# Side-chain replacements in a minibinder against a Rhodospirillales cysteine hydrolase

The target is a cysteine hydrolase from Rhodospirillales, and the sequence used may represent one domain of it. The binder is a helical miniprotein of 91 residues. All structures and binding outcomes here are computed predictions, not assay results.

Target sequence: MTNNALLIIDVQKGFINEYTRELPGKIEKLQNNYANVYAMQFINLEDSMFRKQLNWHKLSLNTQDTELAFKIRPDALVFSKYSYGATPEFIEYLQQQGITSIDVCGLSTDCCVAKIALDLFDNRILPKVLADYCASTAGCLVHKRALISLRHIIGKDNVI

Starting binder: SPTPEMLARHAELAQRPEMQRVTAELIAAMQRLQAAFNRDPDGPEVKRLAAEVARILGEFAAVVAAVGYGPEEIARLIGRYVRFGEFLAKR

Predicted complex (target, then binder):
Amino acid sequence: MTNNALLIIDVQKGFINEYTRELPGKIEKLQNNYANVYAMQFINLEDSMFRKQLNWHKLSLNTQDTELAFKIRPDALVFSKYSYGATPEFIEYLQQQGITSIDVCGLSTDCCVAKIALDLFDNRILPKVLADYCASTAGCLVHKRALISLRHIIGKDNVI
Amino acid sequence: SPTPEMLARHAELAQRPEMQRVTAELIAAMQRLQAAFNRDPDGPEVKRLAAEVARILGEFAAVVAAVGYGPEEIARLIGRYVRFGEFLAKR
């Protein structure tokens, strides 16, 4: 265990497909290894660029597909987000808690995981991306390519 | 690590109606606070719901003490809620 904190990104029913279906069960077990557990919960707002540019309408507010796809610990904190990246409030919270390194897992390796890893990096919080606990809704090859990119931009020792 | 006797005692105390009520109240209050924070971190609802959580934490701590938990056990049970409240107060 490299860190006392775990960030679980977007492991929600609307992101589960044939490529990601095994991830929720793995993460449900993983969370028990950490003192502090945090989750990001994506919500697709009505005016989002996801709707306008990608014609993608899943994970609308108050729909079942926004629900976490696993039983998160009752002591975890869940932060909503409306874009690919981490919210300023979440970064602020981590900084106030004195967290300078955090293990990162979830969906998707090539999208929100990559963006949030860089957001943490840019704010002097070391992201440790857990490769075996990430996946991509776009498939295994996209996931593997994203890991190569992450090793380059945050350091190979920080994708573990 | 907790002993089997400590785990059995904790399980028994957790089944008491007053423990179930205050635990459910705390979880529900915390869920409302997190939802309000996620909608508008700087909004007046966050302040109001944070005060409600603080009140319920006081009631929870009193009930837990009355059923026999010591101060260090109580601090561990409520610690994450206290830390989130401190974050909100500093913002």

The site on the target comprises a strand (L77 to S80), the loops flanking it (R73 to D75, and Y82), the nearby Y34 to N36, and a helix presenting E89, E92, Y93, Q96 and Q97. The starting binder addresses it mainly through helices 2 and 4. Each variant is built on the incumbent, the best design so far, and compared with it.

(1) The predicted annotation for F84->M with F87->E is affinity-reducing. In the incumbent, binder F84 packs against target L77 and Y93, and binder F87 against target E92, Y93 and Q96. The variant has no reliable docked arrangement. Removing both rings and introducing a carboxylate near target E92 are plausible causes, but their effects cannot be separated. The starting design remains the incumbent.

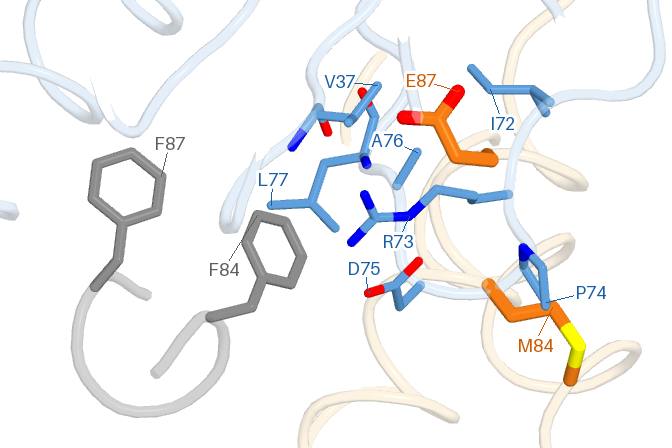
F84->M and F87->E are overlaid on the earlier pose near target R73 to L77, with old side chains in gray, new ones in orange and target residues in blue. Dashes in these pictures mark polar contacts in a single prediction; only those that persist from model to model count as bonds in the text.

(2) Provided Y81->L and F87->M are present, the binder's hold on the target is predicted to loosen. Binder Y81 only grazes target P74, whereas F87 lies against the target helix, and the variant cannot be placed with confidence. Both new side chains are hydrophobic, which suggests that hydrophobicity alone does not substitute for at least one of these rings. Neither replacement is kept.

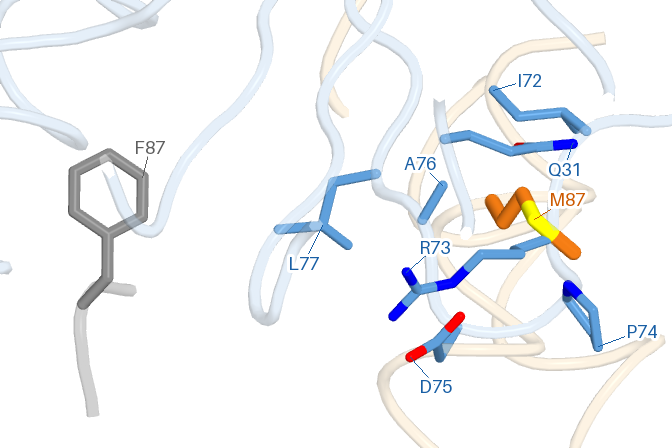
F87->M is overlaid on the earlier pose, with target Q31 and I72 to L77 drawn.

(3) Following R16->E and Y69->P, the modelled complex is much more stable. Neither loop position contacts the target consistently, before or after. The gains appear in binder helix 4, where L77 now packs on target P74 and R76 forms a salt bridge with target D75, although it also approaches the like-charged target R73. The effect is presumably indirect, perhaps through a stiffer loop that seats the helix differently. This variant becomes the incumbent.

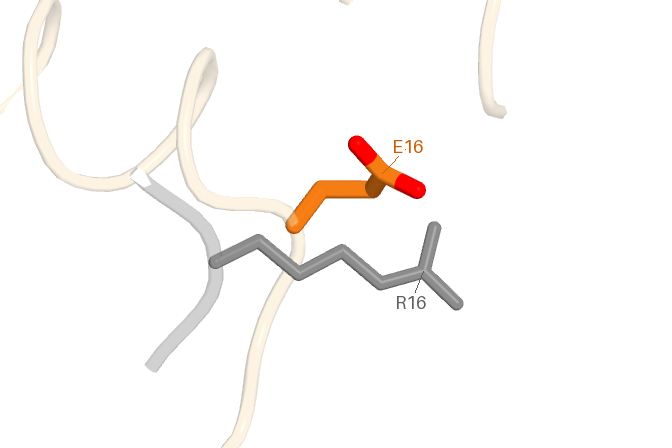
R16->E is shown with the old binder laid onto the new pose, and no target residue is near enough to draw.

(4) The set E16->S, I78->L, Y81->F and K90->S seems to diminish predicted affinity greatly. Binder positions 16 and 78 stay off the interface, and position 90 skims target Q96 with either side chain. The evident loss is the hydrogen bond that binder Y81 by now makes to the backbone of target P74. Phenylalanine lacks the hydroxyl, making this the likeliest cause, though the other replacements may contribute. The incumbent stands.

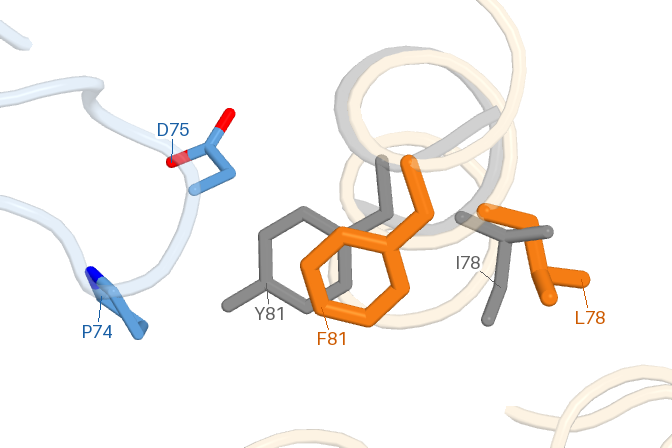
Y81->F and I78->L are shown with target P74 and D75.

(5) The predicted annotation for Q34->M is affinity-enhancing. Binder Q34 packs on target L77 and hydrogen-bonds to the V78 backbone. Methionine gives up that bond but reaches both L77 and F79. Because the replacement is made alone, it indicates that covering this hydrophobic face of the strand is worth more than the polar contact. M34 is carried forward.

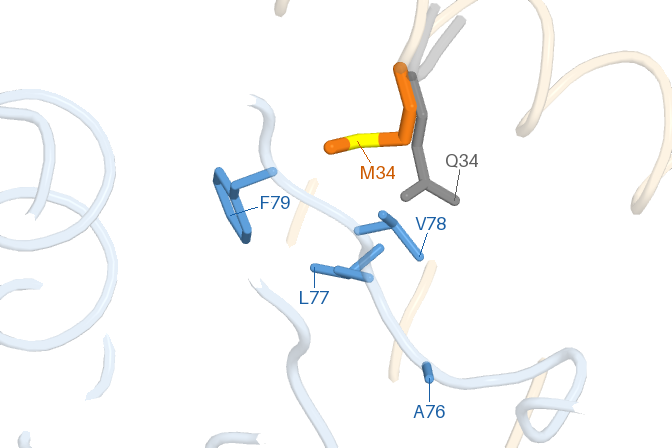
Q34->M is shown beside target A76, L77, V78 and F79.

(6) With T23->R, R80->S and K90->R in place, the binder's hold is expected to tighten. Binder R80 hydrogen-bonds to target N36 and the A35 backbone and packs on N36 and L77. The shorter serine instead rests on target D75 and bonds to its backbone. Binder R83 takes up a hydrogen bond to target N36, and binder R76 packs on D75. R90 meets target Q96 more fully than lysine does, and R23 brushes target P74. A small residue at 80 may let helix 4 settle against the loop, but no one replacement can be credited. All three enter the incumbent.

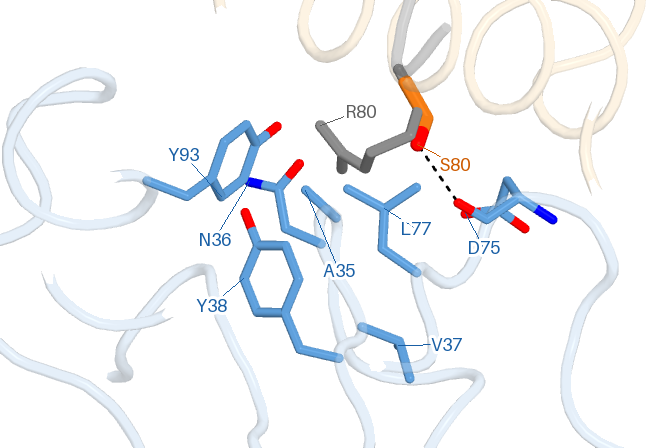
R80->S is shown among target A35 to Y38, D75, L77 and Y93.

(7) Following R90->S, the modelled complex is about equally stable. Packing against target Q96 dwindles to a glancing contact without evident cost. Binder position 90 therefore seems peripheral, and the preceding gain probably owes little to its arginine. The incumbent retains R90.

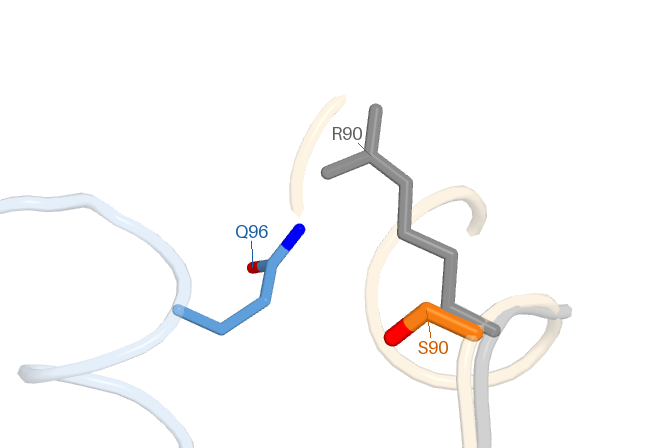
R90->S is shown next to target Q96.

(8) Together, S1->G, M19->Y, G70->P and I74->T seem to enhance predicted affinity. None of these binder positions engages the target steadily in either design, so contacts do not explain the result. A second proline beside P69 could restrict the loop before helix 4, but this is conjecture. All four are adopted.

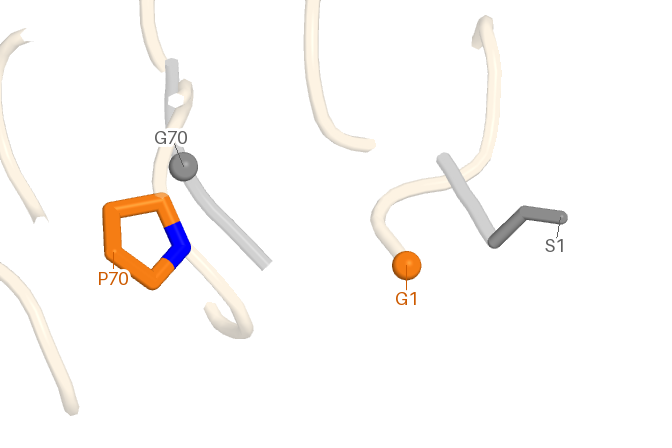
S1->G and G70->P are shown, with no target residue close enough to draw.

(9) The predicted annotation for G85->L with E86->N is essentially affinity-neutral. Binder position 85 makes no lasting target contact as glycine or leucine, and N86 gains only a slight touch on target Q96. Although they lie between F84 and F87, both positions appear to point away from the main interface. The incumbent is unchanged.

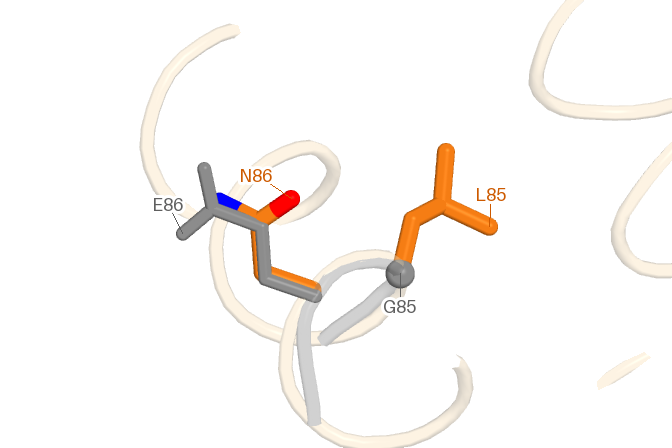
E86->N and G85->L are shown, with no target residue in drawing range.

(10) Provided R23->L and L77->I are present, the binder's hold is predicted to loosen sharply. Binder position 23 loses a marginal contact with target P74, while binder I77 packs on target P74 and D75 as the leucine does. These differences hardly account for so large a drop. The β-branched isoleucine may suit the helix less well, or the lost charge may matter. The variant is discarded.

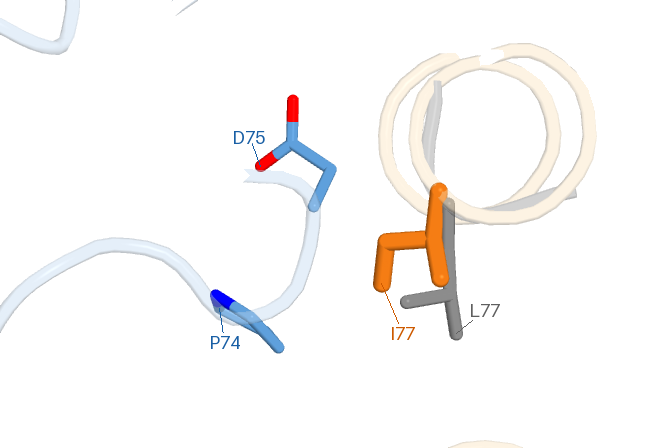
L77->I is shown against target P74 and D75.

(11) Following P41->A, the complex is computed to be about as stable as before. Either side chain packs on target E89, so a small nonpolar residue seems sufficient in this binder loop. The incumbent keeps P41.

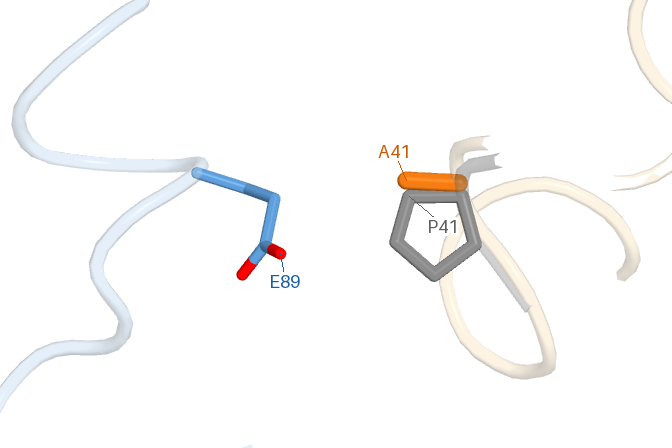
P41->A is shown beside target E89.

(12) The combination N38->H, L77->F, F84->W and F87->M seems to diminish predicted affinity severely. In the incumbent, binder N38 hydrogen-bonds to the backbone of target V78 and S80 and to the S80 side chain, packs on F79 and S80, and bonds to Y82 through its own backbone. Binder L77 covers target P74 and D75, F84 sits on target L77, F79 and Y93, and F87 meets the target helix. No dependable pose emerges for the variant. Enlarging three of these residues may crowd the interface, and the ring at 87 is lost as well. None of the four is retained.

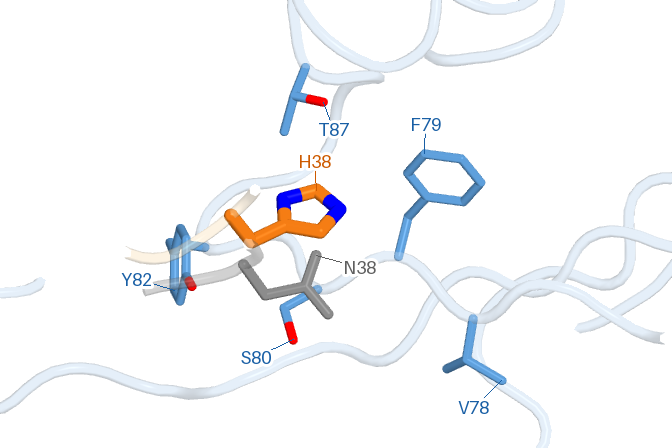
N38->H is shown with target V78, F79, S80, Y82 and T87.

(13) The predicted annotation for N38->L with R91->F is strongly affinity-reducing. The hydrogen bonds of binder N38 vanish, as does the salt bridge from binder R91 to target E92, and neither new residue finds a steady partner. The binder shifts, so that its M34 leaves target F79 and its P41 leaves E89. Leucine resembles asparagine in size but has no amide to pair with the strand, which suggests that N38 fixes the binder's position. The incumbent stands.

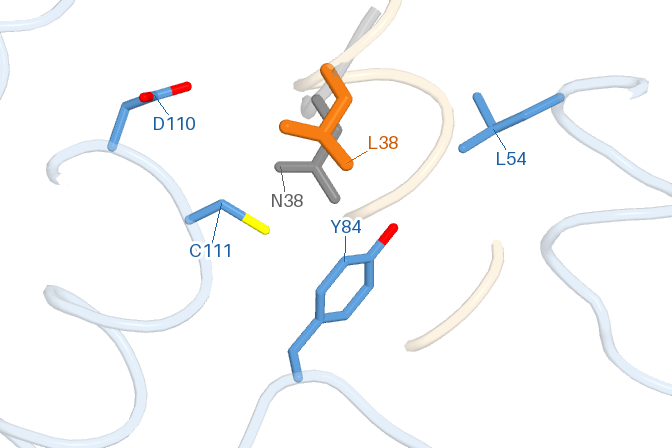
N38->L is shown with the old binder laid onto the new pose, and target L54, Y84, D110 and C111 are drawn.

(14) With F87->W present, the binder's grip is expected to hold at about the same level. Tryptophan packs on target E92, Y93 and Q96, as phenylalanine does, so this position appears to accept a larger ring. The backbone of binder F84 gains a hydrogen bond to target Y93, while binder R91 loses its salt bridge to E92. That bridge thus seems replaceable, pointing further to N38 in the preceding variant. F87 stays in the incumbent.

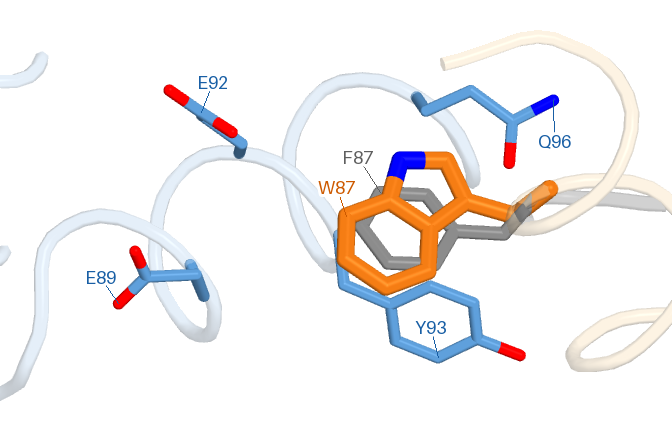
F87->W is shown against target E89, E92, Y93 and Q96.

(15) Following Y81->D and F87->L, the modelled complex is far less stable. The incumbent's Y81 bonds to the target P74 backbone and its F87 lies on the target helix, but the variant has no credible placement. Aspartate is probably too short to reproduce the bond and brings negative charge near target D75, while leucine lacks a flat face to lay against Y93. Both are rejected.

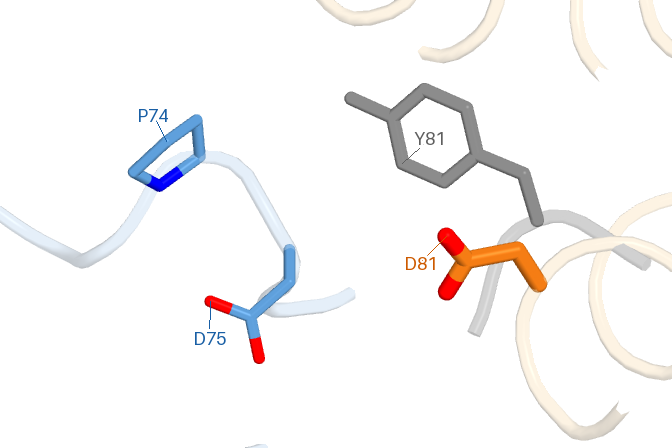
Y81->D is overlaid on the earlier pose beside target P74 and D75.

(16) The set P41->V, F84->Q and F87->R seems to diminish predicted affinity greatly. Binder P41 meets target E89, and F84 and F87 together cover the surface from target L77 to Q96. Docking of the variant is unresolved. Since position 41 tolerates alanine, the polar replacements of both rings are the likelier cause, even though arginine could in principle pair with target E92. The incumbent is retained.

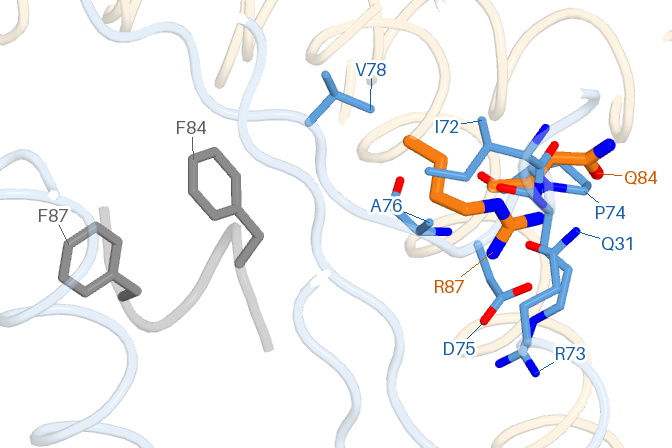
F84->Q and F87->R are overlaid on the earlier pose, with target Q31, I72 to A76 and V78 drawn.

The best design overall is variant 8, which carries S1->G, R16->E, M19->Y, T23->R, Q34->M, Y69->P, G70->P, I74->T, R80->S and K90->R. It is predicted to bind far better than the starting design, and its interface is modelled with confidence.

Final binder: GPTPEMLARHAELAQEPEYQRVRAELIAAMQRLMAAFNRDPDGPEVKRLAAEVARILGEFAAVVAAVGPPPEETARLIGSYVRFGEFLARR

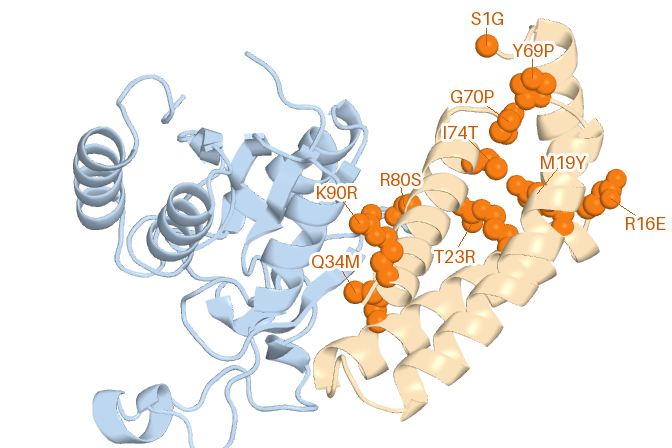
The final complex is shown with the target in pale blue, the binder in pale orange and side chains that differ from the start as orange spheres.

The predictions favor a binder that pairs a polar anchor with hydrophobic cover. Asparagine at binder position 38 bonds to the target strand at V78 and S80. Around it, binder M34, F37 and F84 cover the patch formed by target L77, F79 and Y93, with methionine preferred to glutamine at 34. Position 87 favors an aromatic ring, phenylalanine or tryptophan, against target E92, Y93 and Q96. At the target's P74 and D75, the favored arrangement has leucine at binder 77, serine at 80 and a hydrogen-bonding tyrosine at 81, with binder R76 and R83 making contacts nearby. Positions 41, 85, 86 and 90 tolerate some change, and prolines at 69 and 70 accompany predicted gains without touching the target.

The predictions disfavor variants that replace N38, Y81, binder L77 or F84, or that place a nonaromatic residue at 87. Each of these is tested only alongside other replacements, so its individual cost remains an inference.